Student: The target is a phosphopantetheine-binding protein from Micromonospora: MSADDSNLAAVTDVFEEVLGKKVGPDDNFFKLGGHSLLVVQAIALLRHAHSLKVPARQFLDQGTPAAIAGACTVVERPRTEHHRDEMTAGR
The starting binder is an antibody Fv: VH: EVKLVESGGGLVQPGGSLRLACATSGFTSKSSVTSWVRQPPGKALEWLGFIRESTYSATTEYSASVKGRFTISRDNSQSSLYLQMNTLRAEDSATYYCARTVYRMNKLREYWGQGTLVTVSA VL: DIVMTQSPSSLAVSAGEKVTMNCKSSQSVGYFGNMLNSLAWYQQKPGQSPKLLIYWASNRASGVPDRFTGSGSGTDFALTISSVQAEDLAVYYCKQYYDGYTFGGGTKLEIK

Here is the predicted structure of the unmutated complex.
């Protein structure tokens, strides 16, 4: 249940949703039929549905779920501590 | 079949609180986002916030208009989402919808409930 | 928040006519030079919940007739109905989903 395990699962799910096929942690996005528009869709879905930001160059360097998960960061949306305090206290 | 049903609307006094529920069924997607949206009578749709239905965290975002007053949460054991509304004002009177956006097979689908009416009146 | 401005606020046309309505965002809602625009269009018929018509600016949602066409990029978007039908009587909303969500004010379409 680590953050790295969670990120890998999210990236794998997004790869599968965008490519329409089963994806393992070392499967290359482009080798599975990915192309530049699908990279953009994967980045958008990671941000929108999973709050993960991925450098686009990471797909070019090593476009596997494992490599992408290792390169992504969590996008923090709330700007104020009130929002964070509310979420923590108000579950 | 995917279905969303809002409940918990009603009449409430200014300054009061109300909790709306969004019961969900038929969902199997891992990449989805559920929003609360309101519409005052005869007026435009207004997004209030959403919760990500990621299995890894349930992060939320809110519009500036309700931030600090409204809280979105979920009950994993009951497949329900909630909108807690505090410090209600007359301008919060509206029909409240929940809507779920689902990403599957490079396609986006979206499902809306029928809405629940909230009236804030002295 | 990103502001979405729709025009016109209302219009009335005869069945069979072509209509175009516009949506403008206060900043770009597109990824990587507007390759993918986080812009959706909704139809809300009287007494009904909204229904998604278009996503990614130009992709028709499942079951949406091909007379509905979304276009535009960056900050300027349009919804075109090539031959308006009686059942198209509705208010149409645009929504950005690039950074949070924001709806436009709507365009009311009436059929003469």
């Amino acid at each position: 249940m680590s953050a790295d395990d969670s990120n890998l699962a999210a990236v794998t799910d997004v790869f599968e949703e965008v490519l329409g096929k089963k994806v393992g942690p070392d499967d290359n996005f482009f080798k599975l039929g990915g192309h530049s528009l699908l990279v953009v869709q994967a980045i958008a879905l990671l941000r929108h549905a999973h709050s993960l930001k991925v450098p686009a160059r990471q797909f070019l360097d090593q476009g596997t779920p494992a490599a992408i998960a290792g390169a992504c960061t969590v996008v923090e949306r709330p700007r104020t501590e009130h929002h964070r305090d509310e979420m923590t206290a108000g579950r | 079949e995917v279905k969303l049903v809002e409940s918990g609307g009603g009449l409430v006094q200014p300054g009061g609180s109300l909790r709306l529920a969004c019961a969900t069924s038929g969902f199997t997607s891992k990449s989805s986002v559920t929003s609360w949206v309101r519409q005052p009578p005869g007026k435009a749709l207004e997004w209030l916030g959403f919760i990500r239905e990621s299995t890894y965290s349930a992060t939320t975002e809110y519009s500036a208009s309700v931030k600090g007053r409204f809280t979105i949460s979920r009950d994993n054991s009951q497949s329900s989402l909630y909108l807690q509304m505090n410090t209600l004002r007359a301008e919060d009177s509206a029909t409240y919808y929940c809507a779920r956006t689902v990403y599957r097979m490079n396609k986006l689908r979206e499902y809306w409930g029928q809405g629940t009416l909230v009236t804030v009146s002295a | 928040d990103i502001v979405m401005t729709q025009s016109p606020s209302s219009l009335a046309v005869s069945a069979g006519e072509k209509v175009t309505m516009n949506c403008k965002s206060s900043q770009s809602v597109g990824y990587f030079g507007n390759m993918l625009n986080s812009l959706a269009w909704y139809q809300q018929k009287p007494g009904q919940s909204p229904k998604l018509l278009i996503y990614w600016a130009s992709n028709r949602a499942s079951g949406v007739p091909d007379r509905f066409t979304g276009s535009g990029s960056g900050t300027d978007f349009a919804l075109t109905i090539s031959s308006v039908q009686a059942e198209d009587l509705a208010v149409y909303y645009c929504k950005q989903y690039y950074d949070g969500y924001t709806f436009g004010g709507g365009t009311k379409l009436e059929i003469k």
Where do they meet?

Tutor: Mostly along the target helix carrying V40, Q41, L45 and H48, and a neighboring helix carrying D13 and E17. Binder residues are always labelled heavy or light, bare residues are the target's, and numbering runs sequentially along each chain. Every structure and effect on binding here comes from computation rather than experiment. Each design is compared with the template, the best design so far.

Student: What does heavy Y103->M + heavy M105->Q + light F32->M + light M35->H do?

Tutor: It is predicted to weaken binding. In CDR-H3, heavy M103 still touches L45 but loses the tyrosine's packing and hydrogen bond with H48, while heavy Q105 keeps the backbone bond to E17. In CDR-L1, light M32 loses I43 and light H35 leaves V40. Thinner hydrophobic cover on the helix may be the cost.

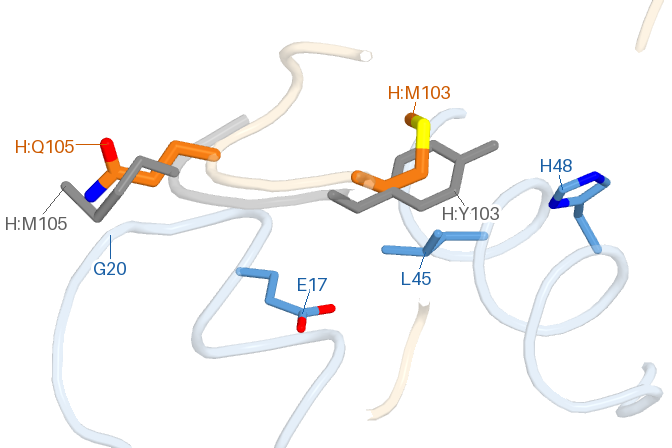
Heavy Y103->M + heavy M105->Q near E17, G20, L45 and H48, with old side chains gray, new ones orange and target residues blue. Dashes in these pictures mark polar contacts in a single prediction; the text counts only contacts that most of the models share.

Student: And heavy R52->N + heavy Y103->Q + light Y31->N + light L36->I?

Tutor: The model makes this far less likely to bind, and cannot place it reliably. In the template, heavy R52 of CDR-H2 lies along H48 through S51, and the two tyrosines pack on the helix and hydrogen-bond to H48 and R47. Smaller amides probably cannot cover that surface.

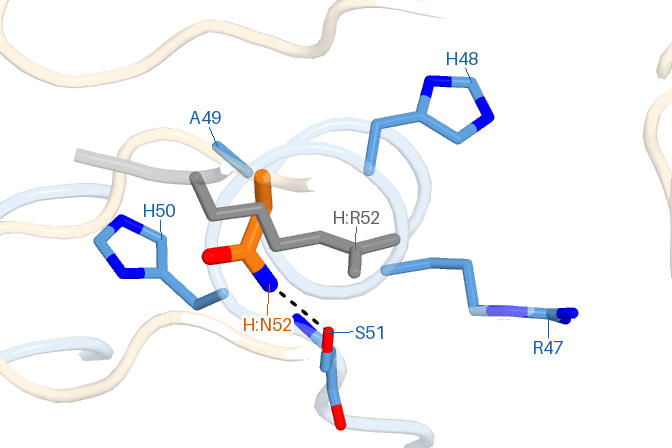
Heavy R52->N beside target residues R47 through S51.

Student: What about heavy N106->T + light L36->F?

Tutor: This is predicted to strengthen binding, and becomes the template. Heavy T106 trades the asparagine's hydrogen bonds with E17 and Q41 for packing on L37 and L38. Light F36 covers S36, L37 and V40, where leucine met V40 and Q41. Both plausibly suit this greasy end of the helix. The pose also shifts, pairing heavy S29 with E17 and heavy E61 with R47, so neither substitution can claim the gain alone.

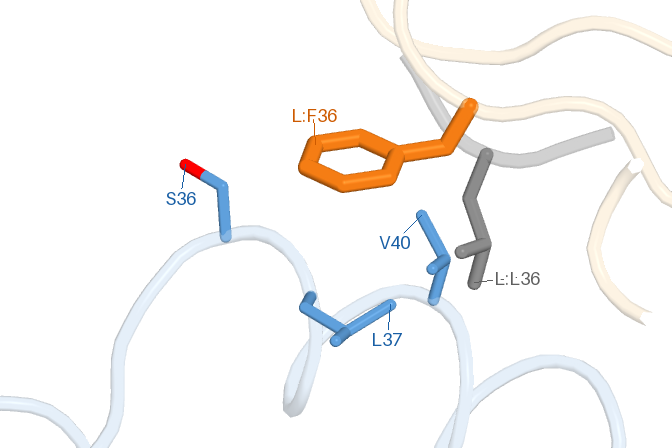
Light L36->F with S36, L37 and V40.

Student: How does heavy S29->G + light Y98->W fare?

Tutor: It is predicted to be deleterious. Light W98 in CDR-L3 packs against R47, which tyrosine only grazed, and bonds to it through the backbone. But glycine lacks the hydroxyl for E17, and as the binder shifts, heavy S31 leaves L45 and heavy F50 leaves H48. Those losses seem to outweigh the gains.

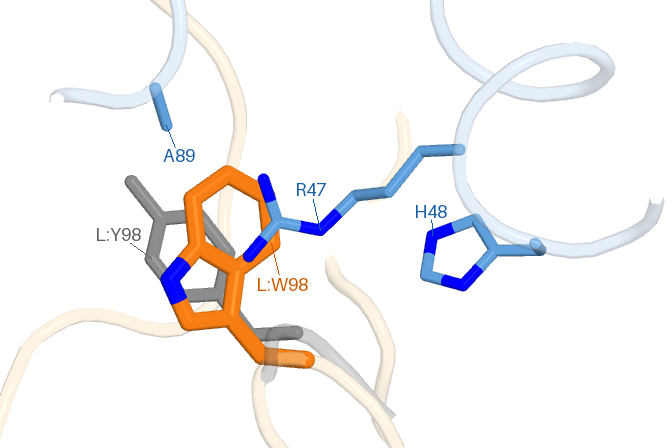
Light Y98->W with R47, H48 and A89.

Student: What happens with heavy R52->W + light F32->Y?

Tutor: Predicted binding weakens sharply, with no dependable docking. Heavy R52 sits near the like-charged R47, but also hydrogen-bonds to the H48 backbone, which a rigid indole may not reach. Light F32 rests among V39, V40, A56 and L60, nonpolar company that may suit a hydroxyl poorly.

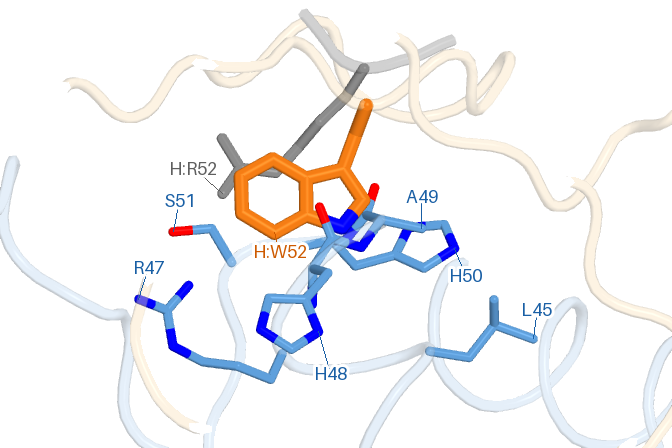
Heavy R52->W with L45 and R47 through S51.

Student: And heavy K30->R + heavy R52->V?

Tutor: Again the design is much less likely to bind, by the model, and its position is unresolved. Heavy K30 only brushes D13 and the swap keeps its charge. Suspicion therefore falls on valine, which has neither arginine's reach nor its hydrogen-bonding tip.

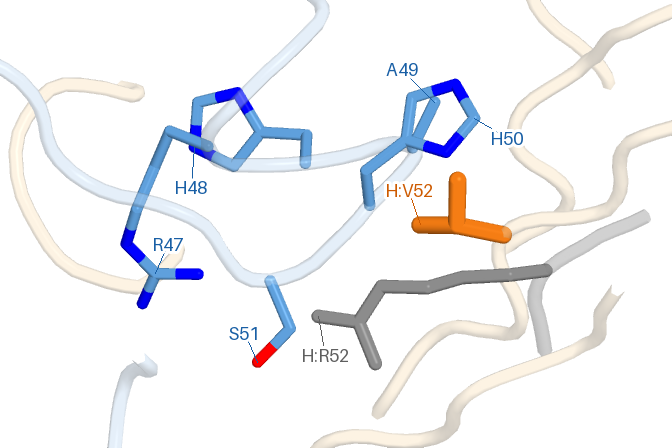
Heavy R52->V beside R47 through S51.

Student: What of heavy S32->L + heavy T106->V + light W56->H + light Y97->G?

Tutor: It is predicted to be strongly deleterious, leaving no trustworthy complex. Light W56 in CDR-L2 spans L37, V40 and A44 and hydrogen-bonds to Q41; histidine offers much less surface. Heavy T106 packs on L37 and L38, and the other two hardly meet the target, though they might support the loops. The blame cannot be divided.

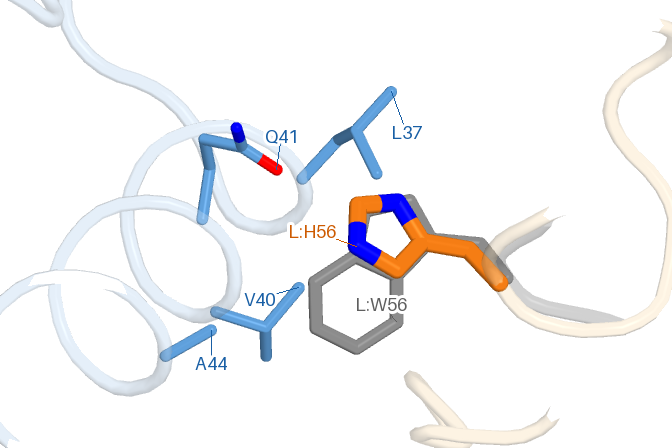
Light W56->H with L37, V40, Q41 and A44.

Student: How about heavy S54->R + heavy Y103->Q?

Tutor: The prediction is much weaker binding, without a settled pose. Heavy Y103 now lies across Q41, A44 and L45, and glutamine would remove that flat ring. Heavy S54 just skims A49 and H50, where arginine might be crowded.

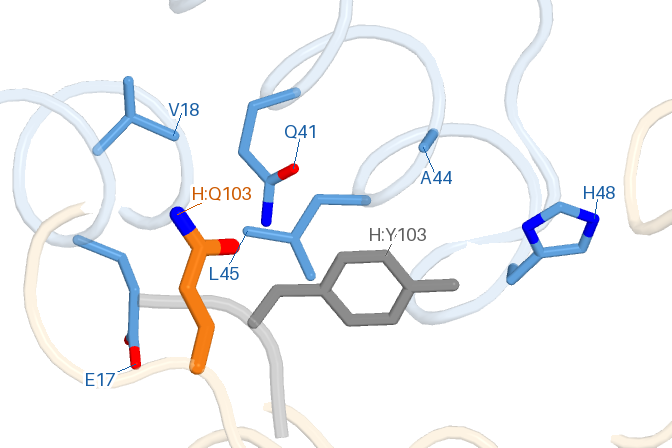
Heavy Y103->Q with E17, V18, Q41, A44, L45 and H48.

Student: And light F32->Y + light F36->R + light N59->S + light G100->K?

Tutor: By the model, binding becomes far less likely, and no clear arrangement emerges. The two phenylalanines cover the hydrophobic patch around V40, an unpromising place for a hydroxyl and a charge. Light G100 bonds to H48 through its backbone and may have no room for a side chain. Light N59 is only marginally in contact with L37.

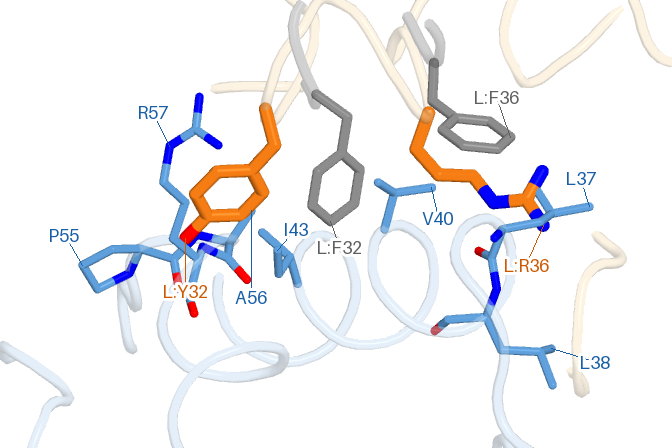
Light F32->Y + light F36->R amid L37, L38, V40, I43, P55, A56 and R57.

Student: What does heavy S31->F + light N59->M give?

Tutor: A large predicted weakening. In CDR-H1, heavy S31 touches L45 and hydrogen-bonds to H50. Phenylalanine loses that bond while reaching D13, V14, E17 and A49, and light M59 makes no lasting contact. The binder moves, separating heavy S29 from E17 and heavy F50 from H48, which suggests the ring is too bulky here.

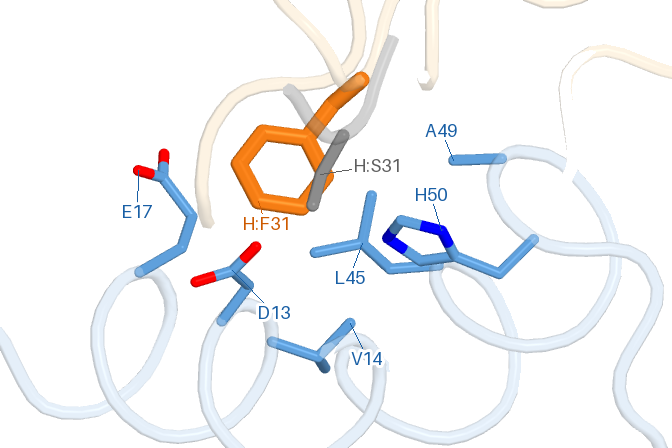
Heavy S31->F with D13, V14, E17, L45, A49 and H50.

Student: What about heavy V33->I + heavy Y56->F + heavy A58->E + light S38->A?

Tutor: It is predicted to be beneficial, and is carried forward as the template. Heavy I33 keeps H48 and A49 and adds L45, plausibly filling a gap with its extra carbon. Heavy F56 keeps A9 and exchanges S6 for M1. Neither heavy position 58 nor light position 38 steadily touches the target before or after, so contacts cannot explain any part they play.

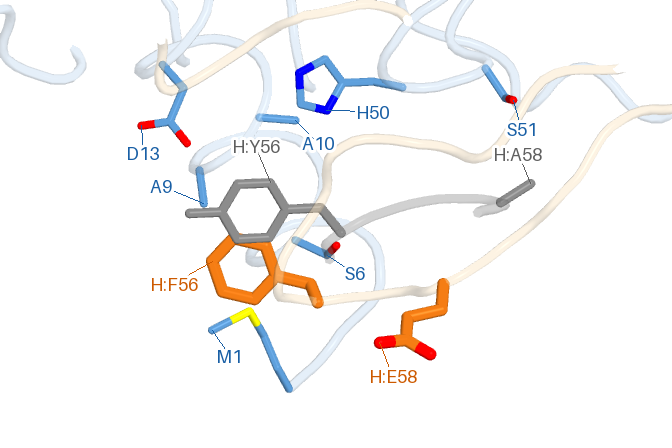
Heavy Y56->F + heavy A58->E near M1, S6, A9, A10, D13, H50 and S51.

Student: And heavy S54->A + light F36->Y + light W56->N + light Y101->V?

Tutor: This is predicted to weaken binding greatly, and the placement becomes uncertain. It removes the light W56 ring from the helix and the light Y101 ring from H48, and adds a hydroxyl near L37 and V40. Lost aromatic packing seems a likelier cause than the small change at heavy S54.

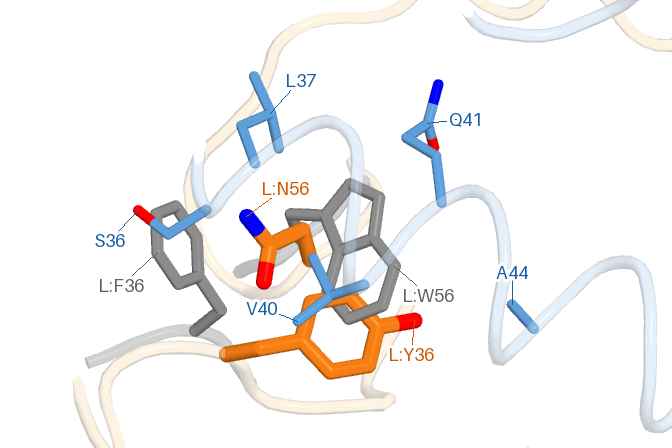
Light F36->Y + light W56->N with S36, L37, V40, Q41 and A44.

Student: How does heavy S29->A + heavy S31->R + heavy Y103->I + light Y97->F do?

Tutor: The model finds it far less likely to bind. Heavy R31 forms salt bridges with D13 and E17, and light F97 packs on H48. Yet heavy A29 loses E17, heavy I103 abandons Q41, A44 and L45 for H48 and A49, and the shifted pose pulls heavy I33 off those last two. New salt bridges apparently cannot repay the disrupted packing.

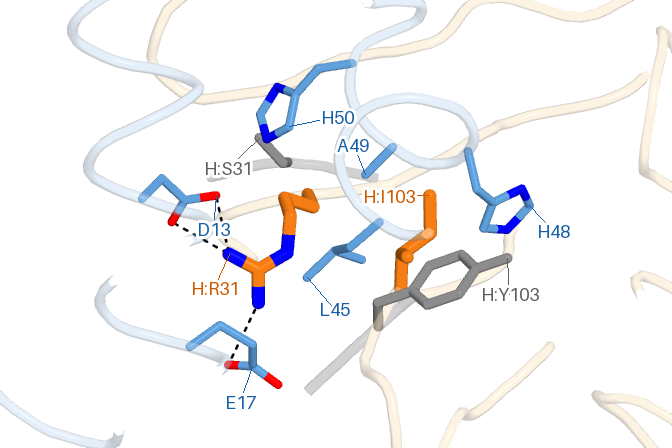
Heavy S31->R + heavy Y103->I with D13, E17, L45, H48, A49 and H50.

Student: What about heavy I33->W + light Y31->F?

Tutor: The pair is predicted to be highly deleterious. Heavy W33 touches the same L45, H48 and A49, but its bulk may force the accompanying shift, in which heavy M105 loses Q41, heavy T106 loses L37 and heavy K30 loses its salt bridge with E16. Light F31 keeps V40 but drops I43.

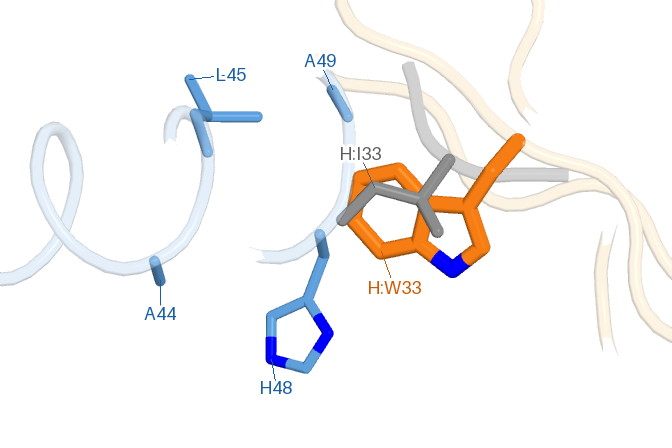
Heavy I33->W with A44, L45, H48 and A49.

Student: And heavy S29->F + heavy E53->I + heavy F56->Y + light F36->L?

Tutor: Binding is predicted to weaken severely, with no credible pose. Heavy F29 cannot supply serine's hydrogen bond to E17, and a branched heavy I53 might disturb the backbone pairing with A49. The other substitutions restore starting residues that allowed docking before, so they seem less likely to explain the whole loss.

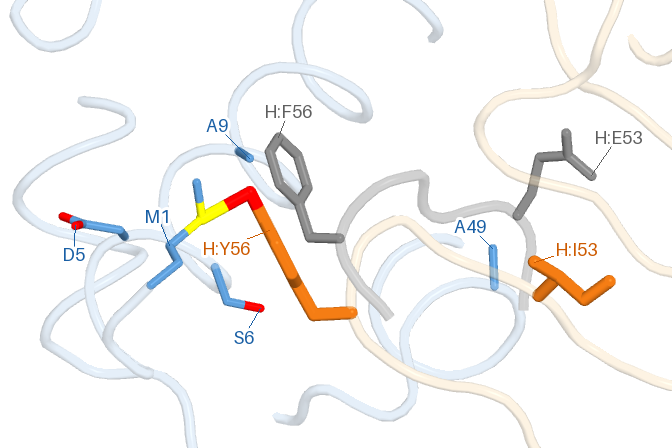
Heavy F56->Y + heavy E53->I near M1, D5, S6, A9 and A49.

Student: Which design comes out best?

Tutor: The one carrying heavy V33->I + heavy Y56->F + heavy A58->E + heavy N106->T + light L36->F + light S38->A. It is predicted to bind far better than the start, though its modelled interface is only moderately certain.
Its sequence: VH: EVKLVESGGGLVQPGGSLRLACATSGFTSKSSITSWVRQPPGKALEWLGFIRESTFSETTEYSASVKGRFTISRDNSQSSLYLQMNTLRAEDSATYYCARTVYRMTKLREYWGQGTLVTVSA VL: DIVMTQSPSSLAVSAGEKVTMNCKSSQSVGYFGNMFNALAWYQQKPGQSPKLLIYWASNRASGVPDRFTGSGSGTDFALTISSVQAEDLAVYYCKQYYDGYTFGGGTKLEIK

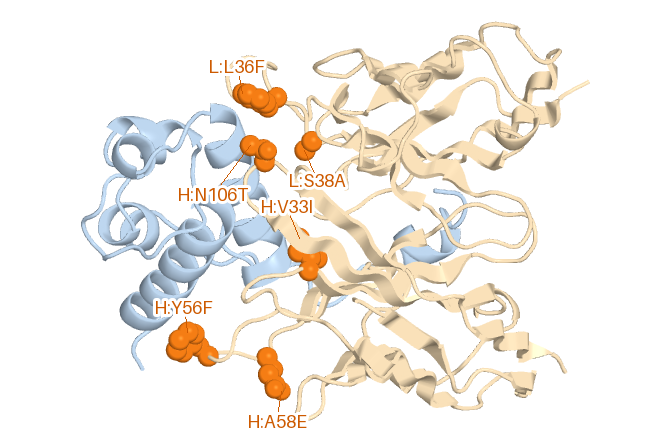
The whole final complex, target pale blue and binder pale orange, with side chains that differ from the start as orange spheres.

Student: So what does this target want?

Tutor: Since substitutions always come in groups, preferences at single positions are inferences. The predictions favor broad hydrophobic cover of the helix from L37 to A49: phenylalanines at light 32 and 36, tryptophan at light 56, tyrosines at light 31 and heavy 103, threonine at heavy 106, and a medium aliphatic side chain at heavy 33. Around that, they favor heavy R52 along A49 to S51, small hydrogen-bonding serines at heavy 29 and 31 for E17 and H50, and acidic heavy E61 and light D99 facing R47. They disfavor shrinking the central aromatics, adding polar groups near V40, replacing heavy R52, and putting very bulky residues at heavy 31 or 33, even when these make new contacts.